An arginine sits on a helix of our target, a bacterial pyridoxamine 5'-phosphate oxidase N-terminal domain-containing protein, surrounded by hydrophobic side chains and glutamates. We follow a nanobody against this site as a script mutates it, always working from the best design so far. All structures and outcomes here are model predictions, so experiments might tell a different story.

The target: MPLSPDVRALLEEPNFAHLATLMPDGSPHSAPVWVGVEGDRILIATGDGSLKGKNTKRDPRVSLSVVAMDNPYREAQLRGRVVERRPDPKLEVIDRISRKYTGKEFSMRGNPEQRVVLVIEVERARYTVLPFRHALPKHG

The starting nanobody: QVQLVESGGGLVQVGGSLRLSCVVSGSTFSSYSIGWYRQAPGKRREMVADIYSSGYTVYAGSVKGRFTISRDNAKKTSYLQMNNVKPEDTGVYYCRLGFTDRYWGQGTQVTVSS

Modelled complex:
Amino acid sequence: MPLSPDVRALLEEPNFAHLATLMPDGSPHSAPVWVGVEGDRILIATGDGSLKGKNTKRDPRVSLSVVAMDNPYREAQLRGRVVERRPDPKLEVIDRISRKYTGKEFSMRGNPEQRVVLVIEVERARYTVLPFRHALPKHG
Amino acid sequence: QVQLVESGGGLVQVGGSLRLSCVVSGSTFSSYSIGWYRQAPGKRREMVADIYSSGYTVYAGSVKGRFTISRDNAKKTSYLQMNNVKPEDTGVYYCRLGFTDRYWGQGTQVTVSS
Repeated sequence: MPLSPDVRALLEEPNFAHLATLMPDGSPHSAPVWVGVEGDRILIATGDGSLKGKNTKRDPRVSLSVVAMDNPYREAQLRGRVVERRPDPKLEVIDRISRKYTGKEFSMRGNPEQRVVLVIEVERARYTVLPFRHALPKHG
Repeated sequence: QVQLVESGGGLVQVGGSLRLSCVVSGSTFSSYSIGWYRQAPGKRREMVADIYSSGYTVYAGSVKGRFTISRDNAKKTSYLQMNNVKPEDTGVYYCRLGFTDRYWGQGTQVTVSS
């Protein structure tokens, strides 16, 4: 589906997305991930043998939740599926994603033949700005 | 069928300014990021700047504060404004559409002279 401007902006900014995948027993697993956006699709770079790589190879259904780093009440909920597993042997996709989040190329350059990009087609999306002010955690 | 054409390169004095353009044809433009890269003789092609469809920008540390990337979706064009240029900015500048390595321009030469 087309991404709305608000959802697109949230995904293009260096916010963490929380990816949910299905374990072999059908239970949910969730982890923070970096994301890229290409057209109307979400890109997640990972190792092919990672848990999210294995889970999505068996069952392509996924969801993502994203909150803005600068306003945790600006948020999106997305459901979709992995529709392509694209090899990234030159690490070009992960490098562009890494520069977005860290300002540097991806540092773990071993085993490039095992790097893949999960390409996610979005089927449902909800964007919300909740009317709350956040109390920041106190750090000592 | 997708084509990217860079222009605006040339000779510029140290401390001067130059504006590069990249025109894209044969593809949708507004939903894709566009990036500028450069390559000096004997060196690897390196990222200079990216601009995403939302307008979010990323710069290499060596150009941050001196270069500005922008886009005009109606004209399917990205611009790279190069200010306060340095000798190390000399090279061939390429534009790139999206994250795929298939869509590169032919490049435009920028030469910074003292």

Numbering runs sequentially along each chain, with no antibody scheme. That arginine is target R96, and the nanobody happens to have an R96 too. Mutations always belong to the nanobody, and the residues they touch belong to the target.

Q: D50 forms a salt bridge with target R96, S54 hydrogen-bonds to E12, and D101 lies near the like charge of E92. What does D50W/S54H/D101K do?

A: It scores far below the start, and the model cannot place it reliably. Lysine might suit E92, but losing the salt bridge and the serine hydroxyl probably outweighs that.

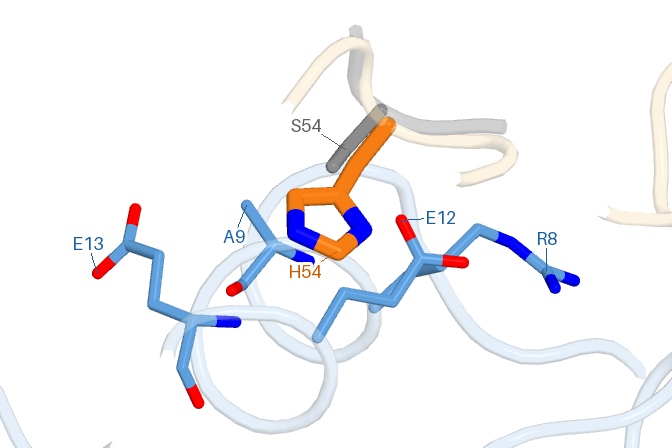
S54H laid onto the earlier pose, with the old side chain gray, the new one orange, and target R8, A9, E12 and E13 blue. Dashes in these pictures mark polar contacts in a single prediction; the discussion ignores those that don't recur across predictions.

Q: How about I34V/S54N? I34 has no steady contact, while S54, in CDR2, rests against A9 and holds E12 through both backbone and side chain.

A: Binding is much less likely, by the model, and no clear complex emerges. Asparagine can hydrogen-bond, but may be too long to copy serine's geometry.

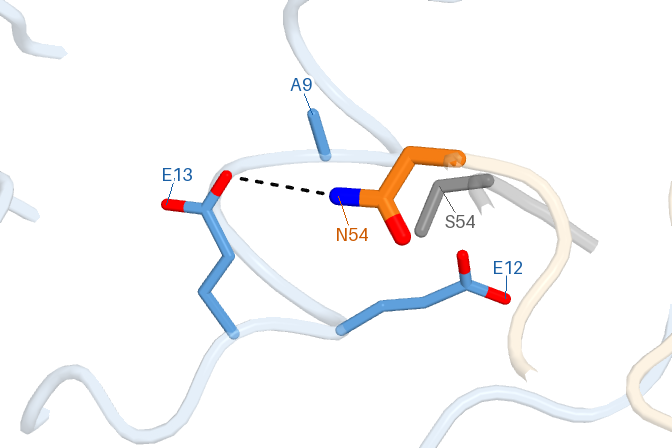
S54N beside target A9, E12 and E13.

Q: Y32 lies against target E38 and G39, and Y56 against P14. What happens when they change along with the noncontacting I34, in Y32K/I34T/Y56I?

A: The mutations are predicted to destabilize the complex greatly. There is no dependable structure to inspect, though losing both aromatic rings plausibly removes useful contact surface.

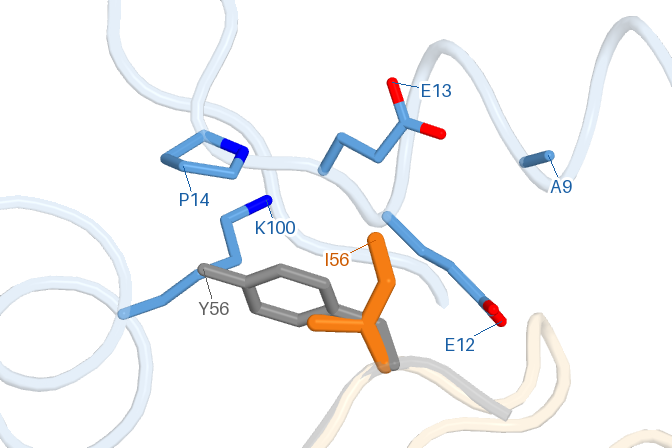
Y56I on the earlier pose, near target E12, P14 and K100.

Q: In CDR3, nanobody R96 pairs with target E92 but sits near target R96, and D101 is also near E92. How does R96K/D101N fare?

A: It scores far below the start, with its position uncertain. Lysine keeps the charge and asparagine removes a repulsion, so the contacts don't readily explain this.

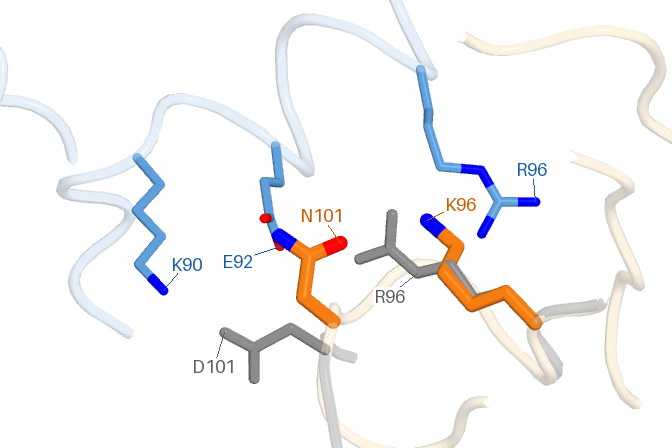
R96K/D101N on the earlier pose, with target K90, E92 and R96.

Q: S54 bonds to target E12, and the backbone of G98 bonds to target R96. What comes of S54I/G98T?

A: The pair is predicted to impair binding severely, leaving no trustworthy arrangement. Isoleucine has no hydroxyl to offer E12, and threonine may not allow the backbone shape that glycine adopts.

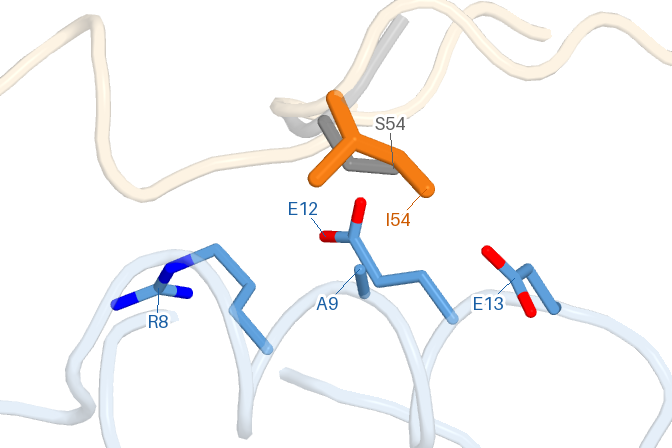
S54I among target R8, A9, E12 and E13.

Q: And S31D/Y32F in CDR1? S31 bonds backbone to backbone with target G39, while Y32 covers E38 and G39.

A: This design is less likely to bind, by the model, and its placement is unclear. Aspartate may be unwelcome near target E38 and D40, though the missing tyrosine hydroxyl could also matter.

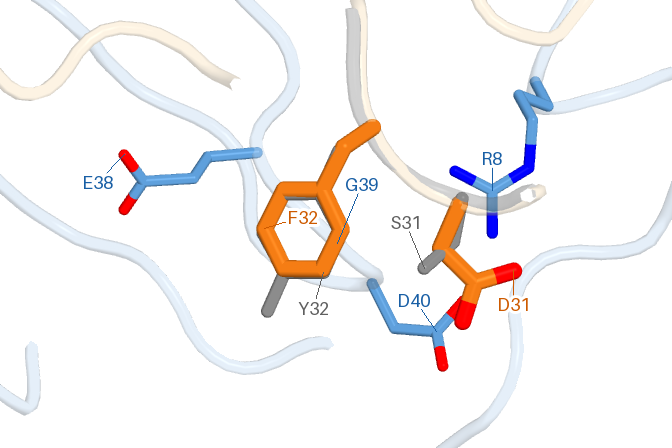
S31D/Y32F with target R8, E38, G39 and D40.

Q: Y52 touches target E12 and K100, and D101 neighbors E92. Where does Y52L/D101Y land?

A: Below the start in score. L52 keeps E12 but loses K100, Y101 leans on E92, and nanobody S53 gains a hydrogen bond to R8. Leucine seems too small to span the gap that the ring covers.

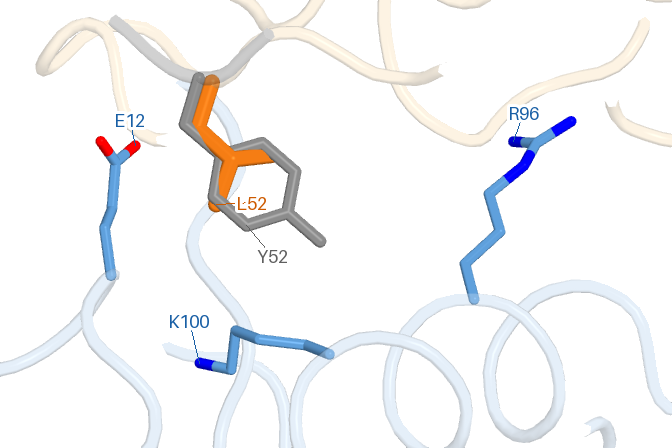
Y52L with target E12, R96 and K100.

Q: G35 grazes target R96 and Y56 meets P14. F99 nestles against target L43, R96 and I97, its backbone bonded to E38. What about G35K/Y56P/F99L?

A: The model finds binding far less likely and settles on no arrangement. Possible causes include a positive charge beside target R96, a proline constraining CDR2, and less hydrophobic bulk at 99.

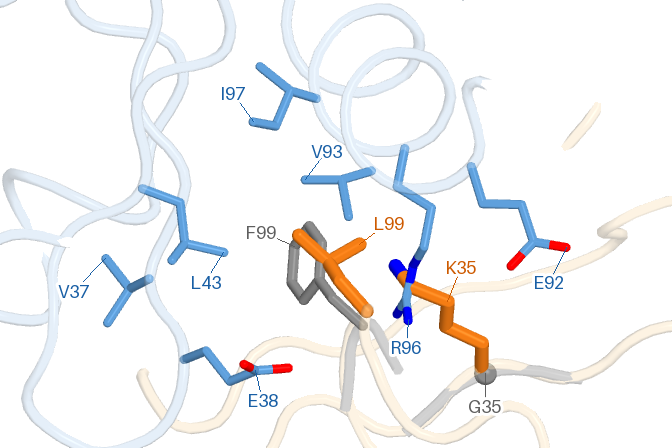
F99L and G35K on the earlier pose, near target L43, E92, R96 and I97.

Q: Y52 spans target E12 and K100, while S54 contacts A9 and E12. What if the tyrosine moves along the loop, with Y52V/S54Y?

A: The design scores far below the start and cannot be positioned with confidence. Valine probably underfills one spot while tyrosine crowds the other.

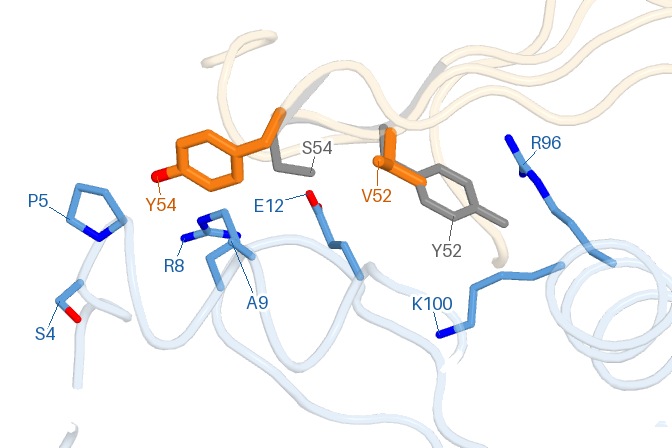
Y52V/S54Y near target R8, A9, E12 and K100.

Q: S53 hydrogen-bonds to target E12, Y56 touches P14, and F99 sits against L43, R96 and I97. What follows from S53G/Y56F/F99P?

A: It is predicted to impair binding, and the new contacts are uncertain. Glycine drops a hydroxyl, while proline removes both an aromatic ring and a backbone NH; either could be responsible.

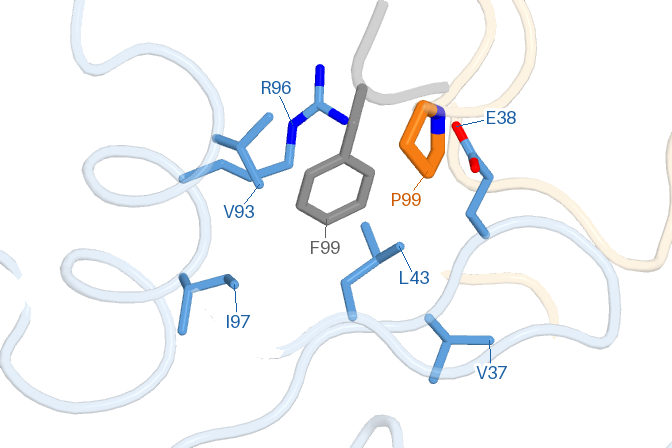
F99P near target E38, L43, R96 and I97.

Q: S33 hydrogen-bonds to target R96, and V58 rests on R99 and K100. How does S33I/V58N compare?

A: It scores about level with the start, which remains the best design so far. I33 now lies against target R96, and N58 bonds to the backbone of R99. The swaps may each be neutral, or may cancel.

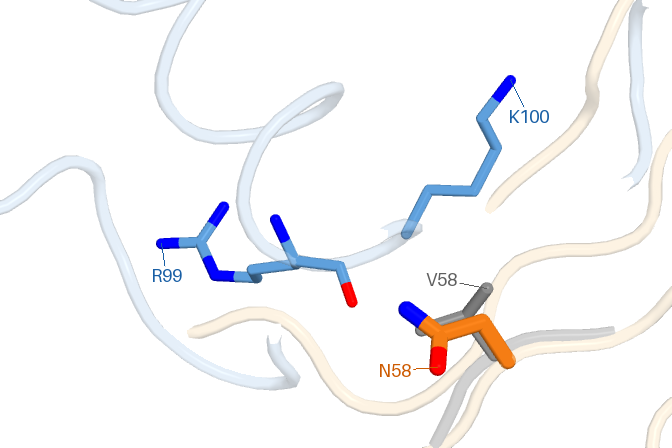
V58N beside target R99 and K100.

Q: Y52 contacts target E12 and K100, while F99 contacts E38, L43, R96 and I97. What does Y52W/F99W bring?

A: It is predicted to improve binding and becomes the best design so far. Both tryptophans keep those neighbors and reach target G36. W99 also meets V93, and hydrogen-bonds to the backbone of V37 in place of the bond to E38. Elsewhere, nanobody S53 bonds to R8 and Y56 reaches K100, while S33 loses its bond to target R96.

Tryptophan offers a broad ring and an NH donor, which likely suits a hydrophobic patch edged by strand backbone. Since the mutations arrive together, neither gets sole credit.

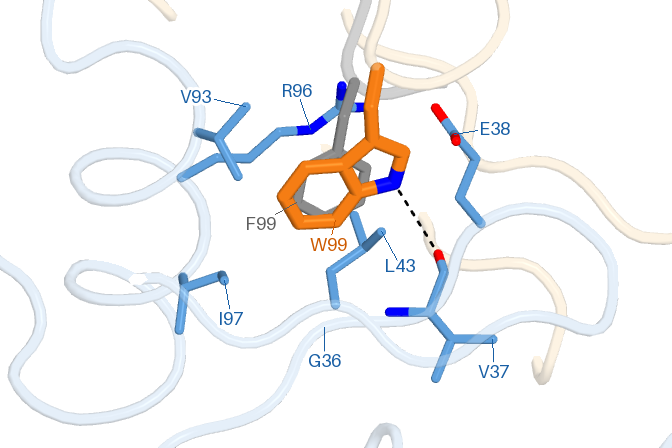
F99W among target G36, V37, L43, V93, R96 and I97.

Q: S31 touches and bonds to target G39, and I34 now just brushes target R96. What is the effect of S31T/I34V?

A: The design scores above the double tryptophan version, and both mutations carry forward. T31 keeps the G39 contacts and adds R8, while V34 stays marginal. Threonine's extra methyl group may explain the gain. Valine's acceptance here also suggests that S54N is the problem in I34V/S54N.

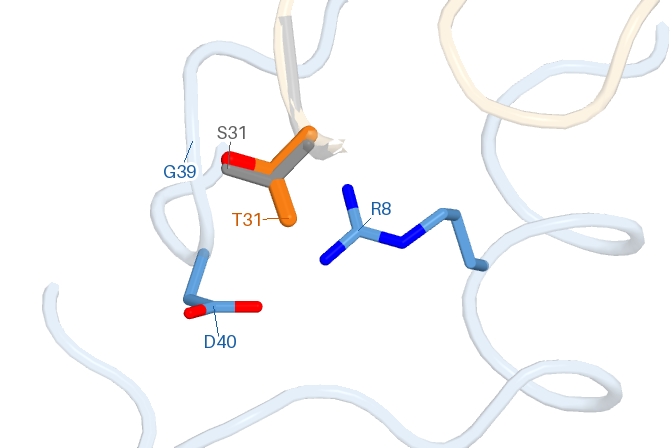
S31T with target R8, G39 and D40.

Q: D50 pairs with target R96, S54 holds E12, and W99 bonds to V37 while covering the hydrophobic patch. How does D50L/S54R/W99F do?

A: It is predicted to destabilize the complex badly, with no reliable structure. The salt bridge, the serine hydroxyl and the tryptophan NH all go at once, so the blame may be shared.

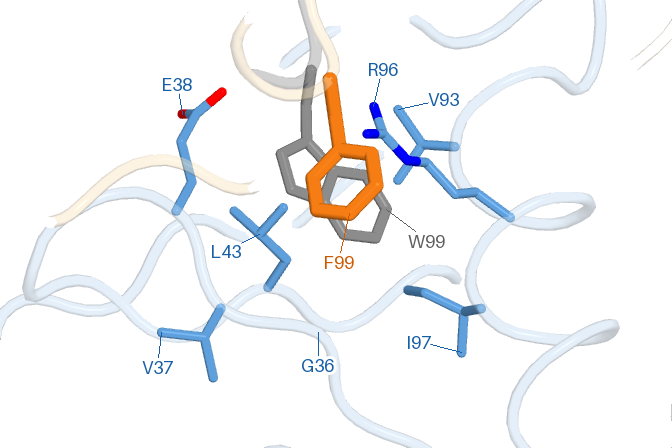
W99F on the earlier pose, near target V37, L43, V93 and R96.

Q: S33 now only skims target V37 and R96, V58 lies on R99 and K100, and T100 grazes E38. What about S33I/V58I/T100E?

A: Binding is more likely, by the model, making this the best design so far. I33 presses against target R96, I58 keeps valine's partners, and nanobody Y56 loses a contact with E13. E100 sits near the like charge of E38, so the packing of I33 is the easier explanation, though unproven.

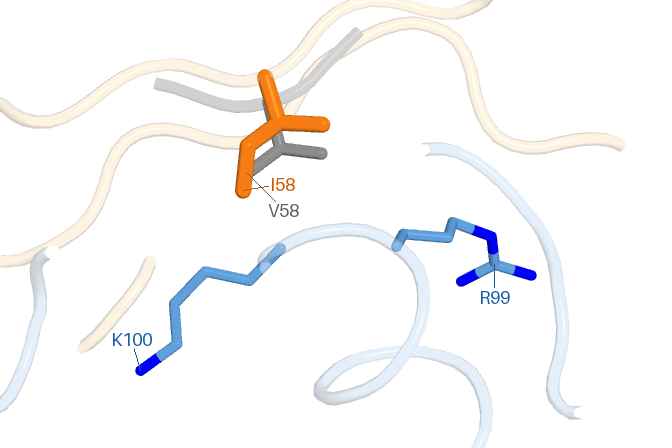
V58I beside target R99 and K100.

Q: T31 contacts target R8 and G39, and S54 contacts A9 and E12. What does T31V/S54Y do?

A: It scores far below the best design so far, with no clear placement. Valine resembles threonine in shape, so the likelier cause is a bulky tyrosine where serine bonds to E12.

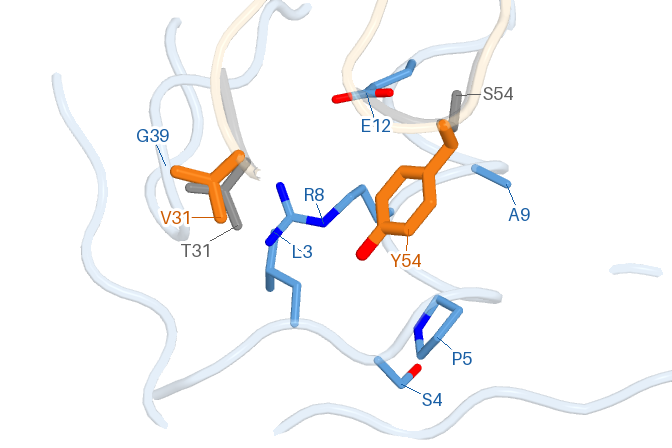
T31V/S54Y on the earlier pose, near target R8, A9, E12 and G39.

Q: I58 touches target R99 and K100. What happens with I58V alone?

A: The return to valine is predicted to stabilize the complex and is kept. V58 has the same partners, and nanobody Y56 regains target E13, perhaps because the smaller neighbor lets it settle. The gain from S33I/V58I/T100E therefore appears to come from S33I, T100E or both.

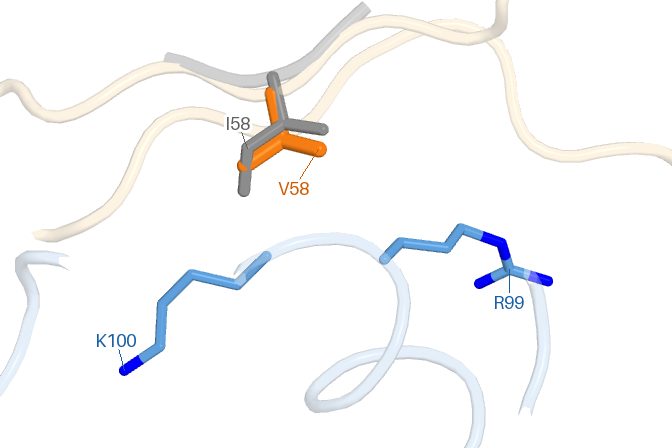
I58V beside target R99 and K100.

This is the best design overall, scoring far above the start and carrying S31T/S33I/I34V/Y52W/F99W/T100E: QVQLVESGGGLVQVGGSLRLSCVVSGSTFSTYIVGWYRQAPGKRREMVADIWSSGYTVYAGSVKGRFTISRDNAKKTSYLQMNNVKPEDTGVYYCRLGWEDRYWGQGTQVTVSS

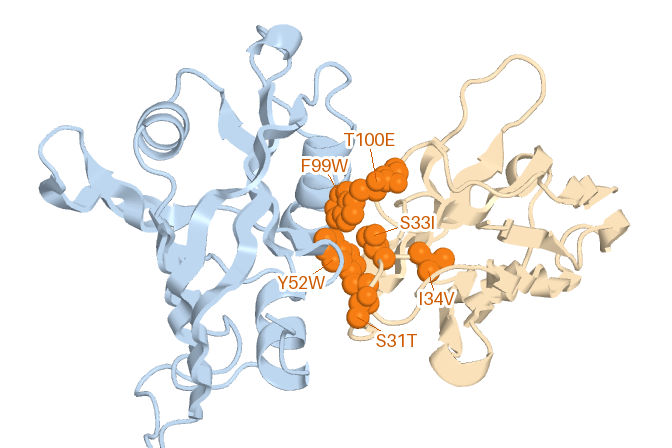
The final complex, with the target pale blue, the nanobody pale orange, and side chains that differ from the start as orange spheres.

The predictions favor a binder that surrounds target R96, with an aspartate at 50 for the salt bridge, a glycine at 98 for the backbone bond, and possibly hydrophobic packing from 33. They favor large aromatics at 52 and 99, the first spanning target E12 and K100, the second covering L43, V93 and I97 while bonding to V37. Small serines at 53 and 54 hold target E12. Around the rim, threonine suits 31, tyrosines remain at 32 and 56, and valine scores above isoleucine at 58.

The main things to avoid are smaller side chains at 52 and 99, loss of the charge at 50, and anything larger than serine at 54. Every design with one of those changes scores below its parent, although each also carries other mutations.